# Side-chain variation in a nanobody against a DUF1858 protein

The target was a DUF1858 domain-containing protein from Bacillota: MSKIIDLSKTVYEICTEDSKVIDIMRELGFEGITNPGMLNTAGRFMTLPKGAAMKKISLDKLKEGFESKGYQVKE

The starting binder was a nanobody (VHH): QLQLVESGGGLVQAGGSMRLSCAASGSIADYLVGWHRQAPGKQRELVAAIFLRTTKYDDSVKGRFTISRDNTKNTVYLQMNSLKVEDTAVYYCARNDIETFTDLFYWGQGTQVTVSS

Folding the sequences together gives this model.
């Protein structure tokens, strides 16, 4: 069964539902994601598309990063 | 150096109301600002936060607490209604630059809220 990344969910929701997502996001350029305090506060206001835009990370590259780790990305 | 100063805490009976204020020495308008609390023996936890026009609340306080702010006064408020004994904690104001997505928080010194039965 595929693991699913739902882009409509907050970063907080995605990372708390599957903590392995944290490592993937760090590899893709989201260095602050590993701080639990940051995840619990700012992560509640952030989605992956918004975070990618703020960090100037290609959304396509972000999707490819998750897919390479066995995730399906749901828009 | 940004400073945050909480006020308005004290003793209140269960079912009562209290309003906390957090005065900032600098701008809060484009920042994530919020209230956290720490009860004895517990970790500090998010209570409520506001960024631009969006607010978020911990489930334990939804419908009872309201965060607001006055950007012209650089002040953040927490209106607490229907207070319960479990709301007893030190309440801290915090500011974070969400656009940098870093763990750089500015914290106040805290104000004690005690809810008696």
């Amino acid at each position: 069964m595929s693991k699913i990344i739902d882009l409509s969910k907050t970063v907080y929701e995605i990372c708390t539902e599957d903590s392995k997502v944290i490592d993937i996001m760090r590899e893709l350029g989201f260095e602050g994601i590993t701080n639990p305090g940051m995840l619990n506060t700012a992560g509640r206001f952030m989605t992956l598309p918004k975070g990618a835009a703020m960090k100037k990370i290609s959304l396509d590259k972000l999707k490819e990063g998750f897919e390479s780790k066995g995730y399906q990305v749901k828009e | 150096q940004l400073q945050l100063v909480e006020s308005g805490g004290g003793l209140v009976q269960a079912g009562g109301s209290m309003r906390l204020s957090c005065a900032a020495s600098g701008s809060i308008a484009d920042y994530l600002v919020g209230w956290h609390r720490q009860a004895p023996g517990k970790q500090r936890e998010l209570v409520a936060a506001i960024f631009l026009r969006t607010t978020k609340y911990d489930d334990s306080v939804k419908g009872r607490f309201t965060i607001s702010r006055d950007n012209t006064k650089n002040t953040v408020y927490l209106q607490m209604n229907s207070l319960k004994v479990e709301d007893t904690a030190v309440y801290y104001c915090a500011r974070n630059d969400i656009e940098t997505f870093t763990d750089l928080f500015y914290w106040g010194q805290g104000t004690q809220v005690t809810v008696s039965s």

Residues are numbered sequentially along each chain, not by an antibody scheme. All structures and binding effects here are model predictions, and experiments might show something different.

The site was largely helical and rich in nonpolar side chains. Target F45 was surrounded by binder L32 from CDR1, A49, F51, T54 and K56 from CDR2, and I98 from CDR3. Binder CDR3 also covered target I33, M38, T41, A42 and M46, and its D103 hydrogen-bonded to target N35. Framework L46 lay against target T41 and R44. Each round tested one mutation on the running best, initially the starting design.

## Round 1: I98->Y

With I98->Y in CDR3, predicted binding was reduced. Isoleucine had packed against target A42, F45 and M46, whereas the variant could not be placed reliably. A long, polar-tipped ring may have fitted this nonpolar patch poorly.

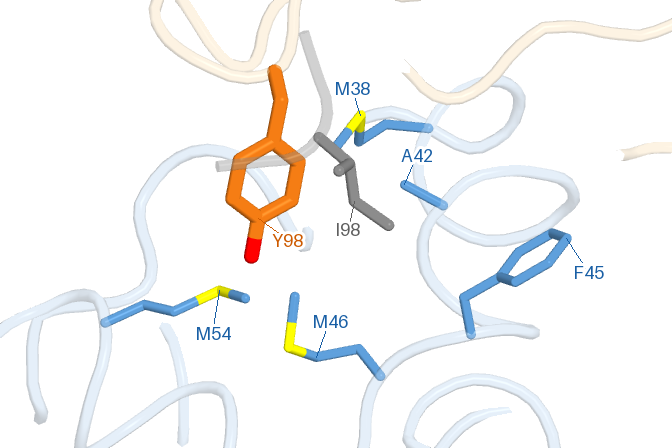
I98->Y laid onto the earlier design's pose, with the old side chain gray, the new one orange and target M38, A42, F45, M46 and M54 blue. These views use one predicted model apiece and draw its polar contacts as dashes; the discussion ignores those that don't recur across predictions.

## Round 2: I98->W

I98->W, at the same position, was inferior by the score. No dependable pose emerged to show what replaced the contacts with target A42, F45 and M46. Taken with tyrosine, the result suggested limited room for an aromatic ring.

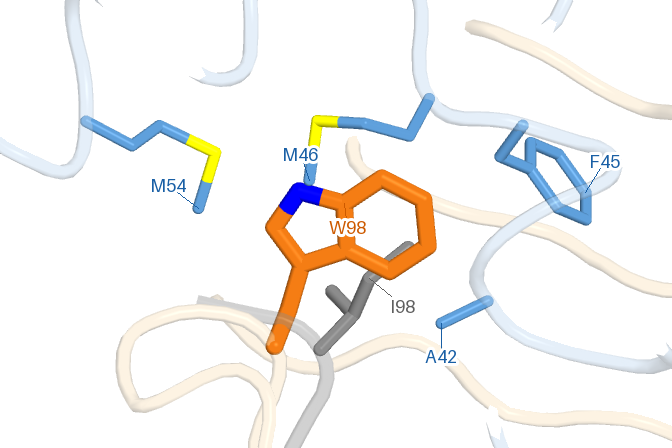
I98->W beside target A42, F45, M46 and M54.

## Round 3: T54->W

The CDR2 variant T54->W was expected to be a weaker binder. The small threonine had rested against target F45. An indole may have crowded that spot, although the variant's binding geometry remained uncertain.

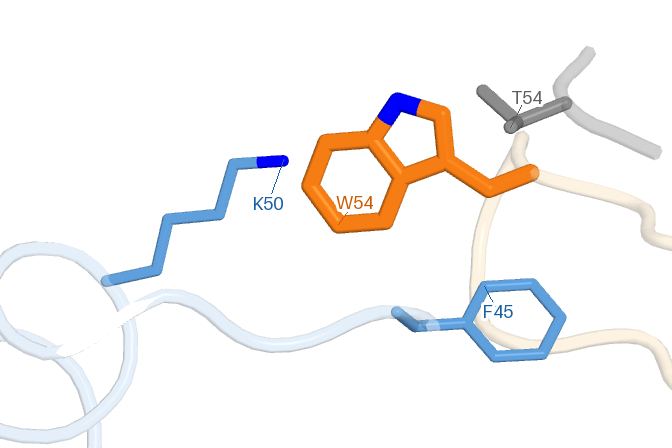
T54->W with target F45 and K50.

## Round 4: F51->M

F51->M in CDR2 reduced predicted binding. Phenylalanine had met the ring of target F45, and the methionine variant had no trustworthy pose. A flexible chain was probably a poor substitute for a flat aromatic surface.

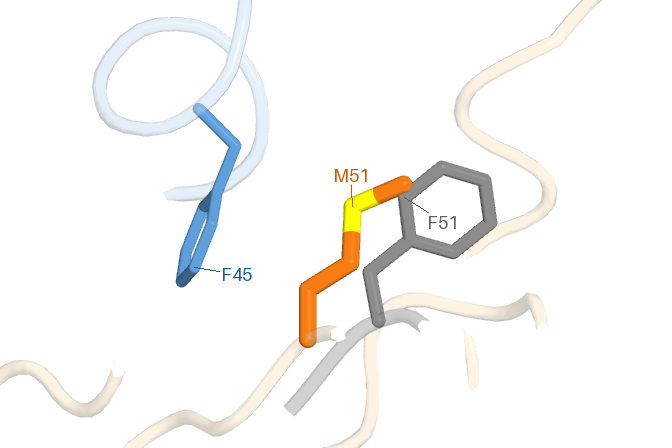
F51->M beside target F45.

## Round 5: E99->V

After E99->V in CDR3, predicted binding was essentially unchanged. Valine packed against target M54, which glutamate had only grazed, but binder L46 lost contact with target R44, and binder F105 with target T41. Gain and losses may have cancelled, and the mutation was not kept.

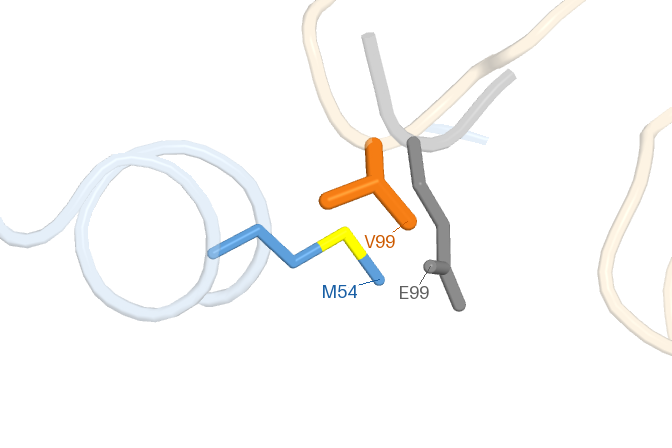
E99->V beside target M54.

## Round 6: A49->V

A49->V in CDR2 was about equal by the score. Valine retained alanine's contact with target F45 and added T41. In CDR3, F101 exchanged target M38 and A42 for M54 and K55, D103 gained target M38, and I98 left target F45. The slightly larger side chain seemed to be accommodated without net benefit, so alanine stayed.

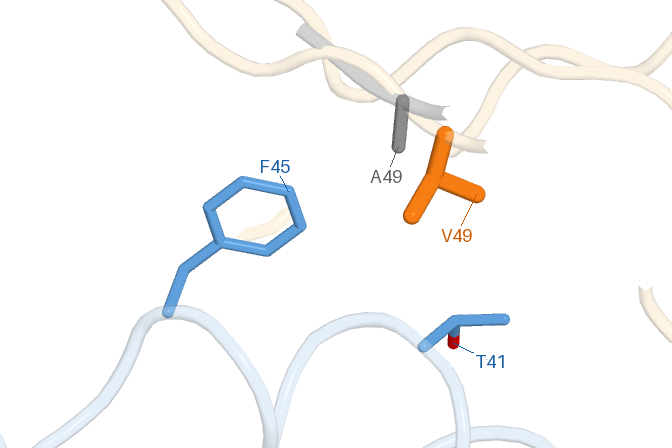
A49->V with target T41 and F45.

## Round 7: F105->V

The CDR3 variant F105->V was predicted to bind more weakly. The ring had covered target M38 and T41. Valine was plausibly too short to do the same, though no reliable pose was available to confirm this.

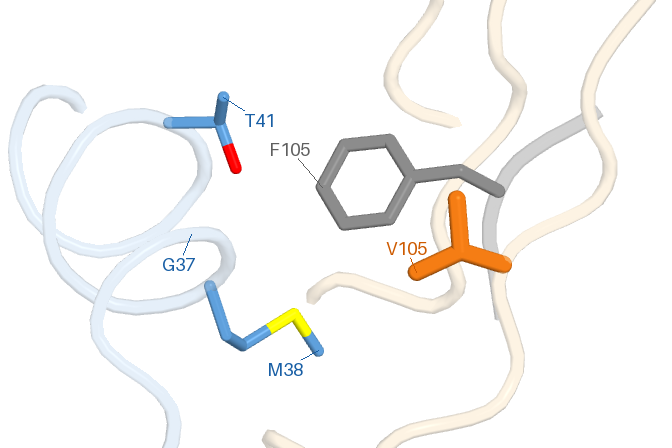
F105->V with target G37, M38 and T41.

## Round 8: K56->E

K56->E reversed a charge in CDR2 and left predicted binding about the same. Both side chains lay against target R44 and F45, and glutamate formed no salt bridge with the arginine. Packing therefore seemed to matter more than charge in this setting. The starting design remained the running best.

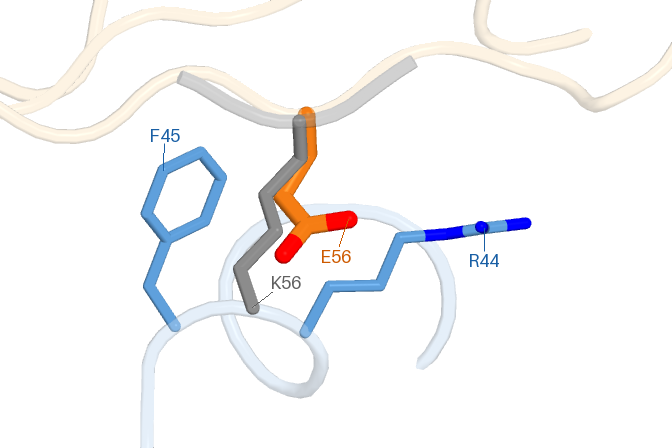
K56->E with target R44 and F45.

## Round 9: F101->L

With F101->L in CDR3, predicted binding was greatly improved, and the variant became the running best. Phenylalanine had touched target I33, M38, A42 and M46. Leucine instead settled among target F30, M46, G51, M54 and K55, and its backbone hydrogen-bonded to that of target I33.

Elsewhere, binder K56 gained a hydrogen bond to the target R44 backbone and binder D103 reached target M38, while binder I98 and F105 lost target F45 and T41, respectively. The smaller, branched side chain probably fitted this mostly nonpolar pocket better and let the wider interface adjust.

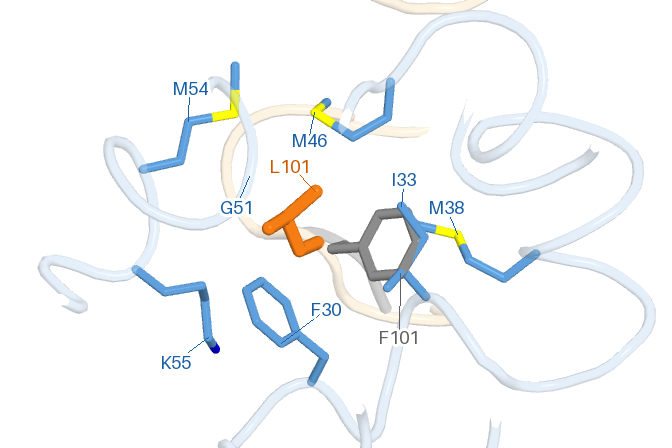
F101->L among target F30, I33, M38, M46, G51, M54 and K55.

## Round 10: T100->Y

T100->Y in CDR3 was far inferior by the score to the new running best. Threonine had only brushed target K55, and the variant could not be positioned with confidence, so direct contacts did not explain the loss. The ring may have disturbed the loop presenting binder L101.

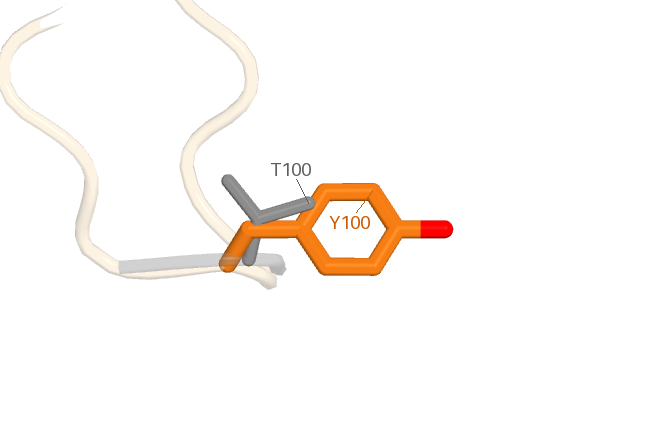
T100->Y, with no target residue close enough to be drawn.

## Round 11: F51->M

F51->M, now made in the design carrying L101, greatly reduced predicted binding. It again removed an aromatic partner of target F45 and left the pose uncertain. A loss in both backgrounds strengthened the inference that this position favored a ring.

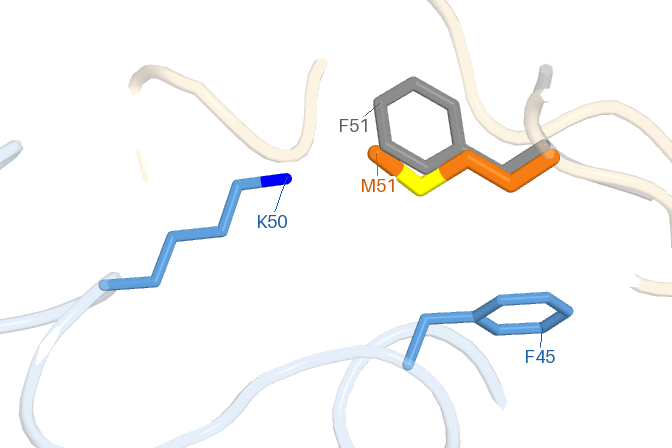
F51->M with target F45 and K50.

## Round 12: L32->T

The CDR1 variant L32->T was expected to be a much weaker binder. Leucine had spanned target T41, A42 and F45 along a helix. The variant yielded no convincing pose, but the shorter, more polar threonine would presumably have covered that surface less well.

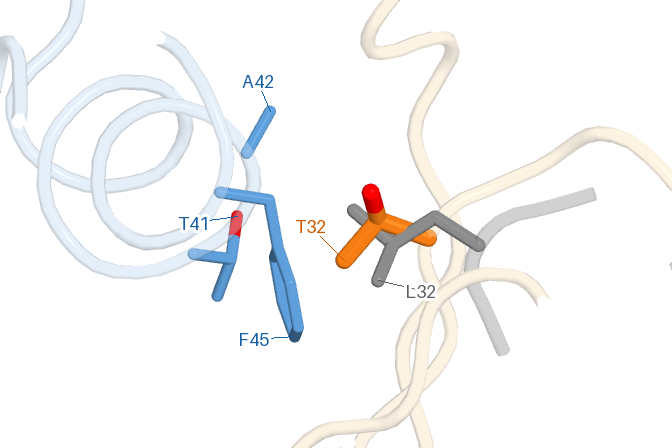
L32->T with target T41, A42 and F45.

## Round 13: F51->Y

The CDR2 variant F51->Y was predicted to bind more tightly and became the running best. Tyrosine preserved the packing against target F45, consistent with a preference for a ring. The contacts did not account for the gain, however: the hydroxyl had no identified partner, and binder L101 lost its backbone hydrogen bond to target I33.

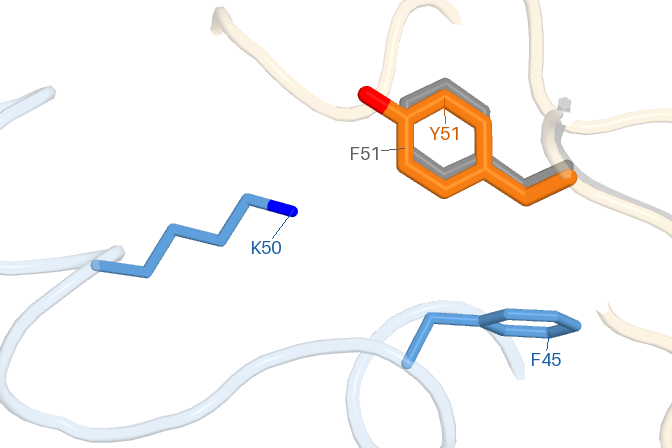
F51->Y with target F45 and K50.

## Round 14: I98->V

I98->V in CDR3 sharply reduced predicted binding. In the running best, isoleucine touched target A42 and M46; valine reached only A42. Binder K56 also lost its hydrogen bond to the target R44 backbone. Since larger rings had fared poorly earlier, this position appeared to need a close match in size and shape.

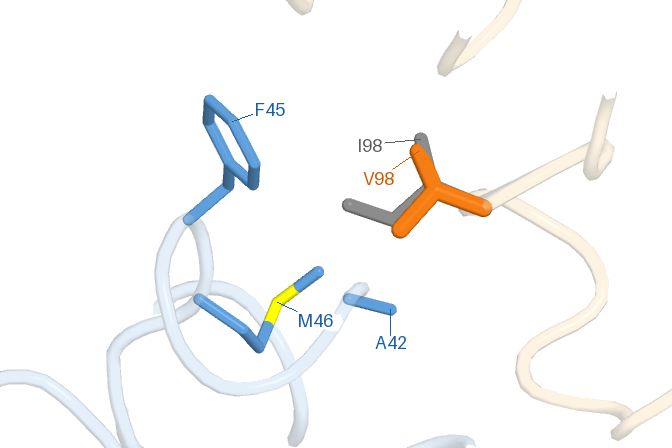
I98->V with target A42, F45 and M46.

## Round 15: L101->D

The CDR3 variant L101->D was predicted to bind far more weakly. Leucine's packing against target F30, M46, G51, M54 and K55 vanished, and aspartate made no persistent contact, probably because burying a charge there was costly.

Other contacts shifted too. Binder E99 formed a salt bridge with target K50, binder T102 met target M38, and binder I98 traded target M46 for F45. Binder L46 lost target T41, and the hydrogen bond from binder K56 to target R44 disappeared. The new contacts apparently could not compensate for the vacated pocket.

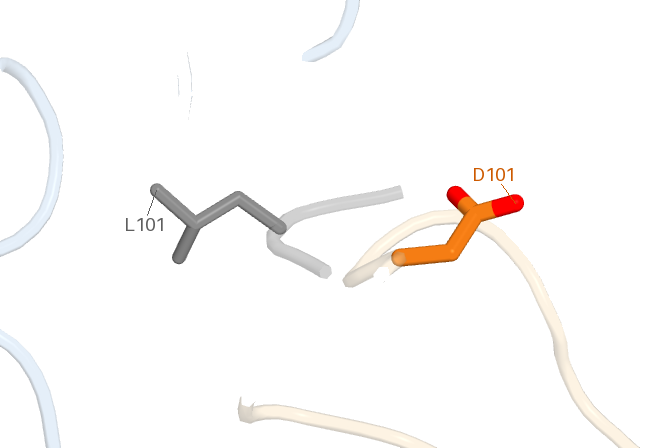
L101->D, with the old binder laid onto the new pose and no target residue close enough to be drawn.

## Round 16: A49->H

A49->H in CDR2 was far inferior by the score. Histidine touched target T41 as well as F45, just as valine had, but two links to target R44 were lost: packing by binder L46 and the hydrogen bond from binder K56. The bulkier, polar ring may have displaced these neighbors.

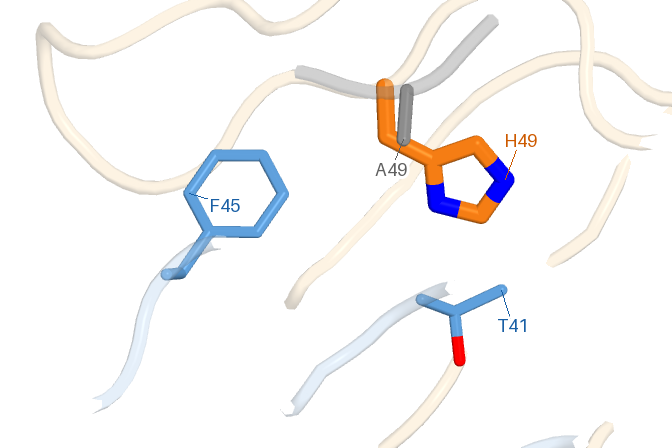
A49->H with target T41 and F45.

## Round 17: T102->E

T102->E in CDR3 improved predicted binding and was carried forward with L101 and Y51. Threonine had made only glancing contact with target G32 and M38. The longer, negatively charged glutamate formed a salt bridge with target K55, and binder L101 regained its backbone hydrogen bond to target I33. A charge pair at the pocket's rim plausibly steadied the loop while sacrificing little packing.

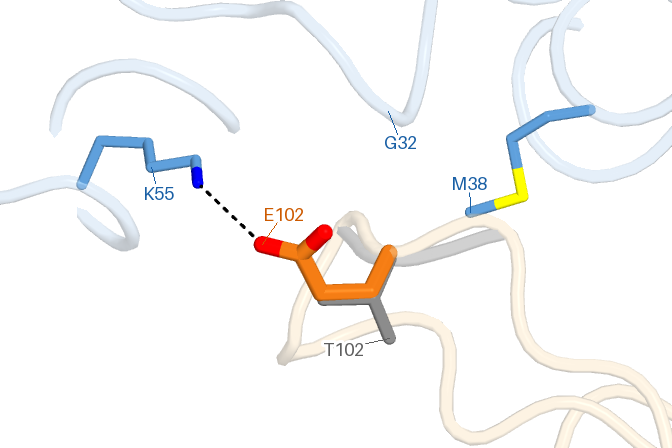
T102->E with target G32, M38 and K55.

## Round 18: L101->F

L101->F restored the starting residue in CDR3, and predicted binding was greatly reduced. Phenylalanine kept target F30, M46, G51 and K55 and added packing against I33, but lost M54 and the backbone hydrogen bond to I33. Binder K56 also lost its hydrogen bond to target R44. As in round 9, leucine's shape seemed to suit the pocket better than a rigid ring.

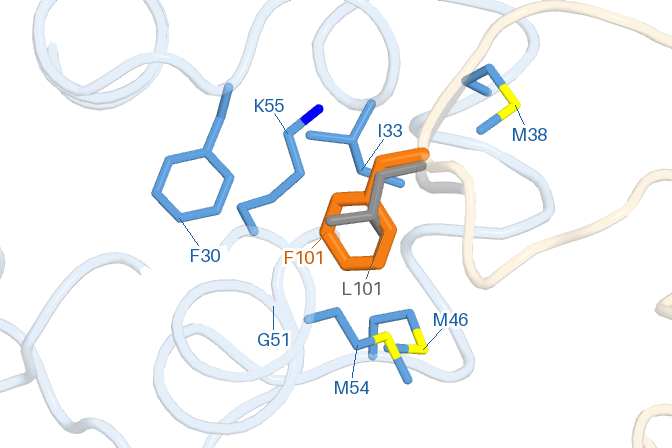
L101->F among target F30, I33, M38, M46, G51, M54 and K55.

## Round 19: L32->W

The CDR1 variant L32->W was expected to be a far weaker binder. Tryptophan kept target T41 and F45 but lost A42. Although binder L101 gained packing against target I33, framework H36 parted from target T41, and framework L46 from target N40 and R44. The indole may have propped the framework away from the helix. Together with threonine, it pointed to a need for a medium-sized nonpolar residue.

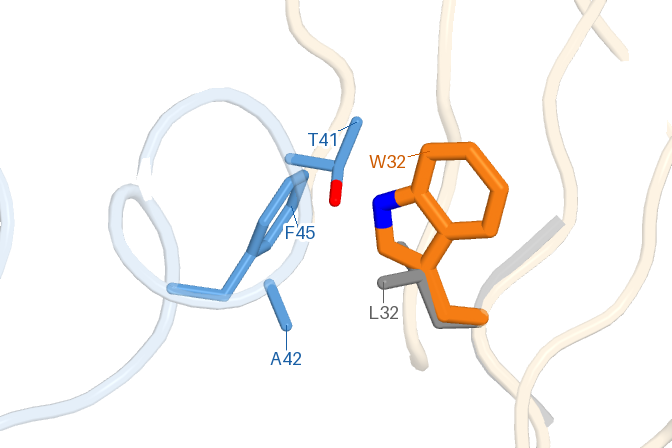
L32->W with target T41, A42 and F45.

## The final design and the target's preferences

The best design overall combined F51->Y, F101->L and T102->E: QLQLVESGGGLVQAGGSMRLSCAASGSIADYLVGWHRQAPGKQRELVAAIYLRTTKYDDSVKGRFTISRDNTKNTVYLQMNSLKVEDTAVYYCARNDIETLEDLFYWGQGTQVTVSS

It was far superior to the starting design by the score, and its interface was modelled with moderate confidence.

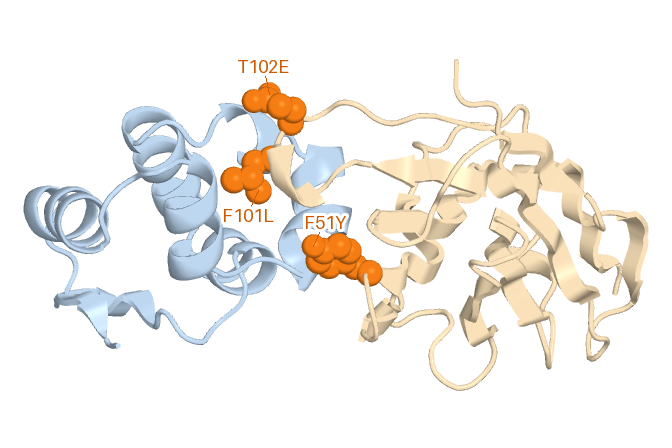
The final complex, with the target pale blue, the binder pale orange and the side chains changed by F51->Y, F101->L and T102->E as orange spheres.

In CDR3, the predictions favored leucine at 101 for the pocket formed by target F30, M46, G51, M54 and K55, with glutamate at 102 to pair with target K55. They preferred isoleucine at 98, against target A42 and M46, and phenylalanine over valine at 105, against target M38. Binder D103 supplied a hydrogen bond to target N35 but was never varied.

Around target F45, they favored leucine at binder position 32, an aromatic ring at 51, preferably tyrosine, and small residues at 49 and 54. The hydrogen bond from binder K56 to the target R44 backbone disappeared in several poorly ranked variants and may have marked a well-seated interface, although its own contribution was not isolated.

The predictions argued against bulky rings at binder positions 32, 49, 54, 98, 100 and 101, shorter side chains at 32, 98 and 105, and methionine at 51. Overall, they favored closely fitted nonpolar packing, with negative charge at the rim of the pocket and not at position 101 within it.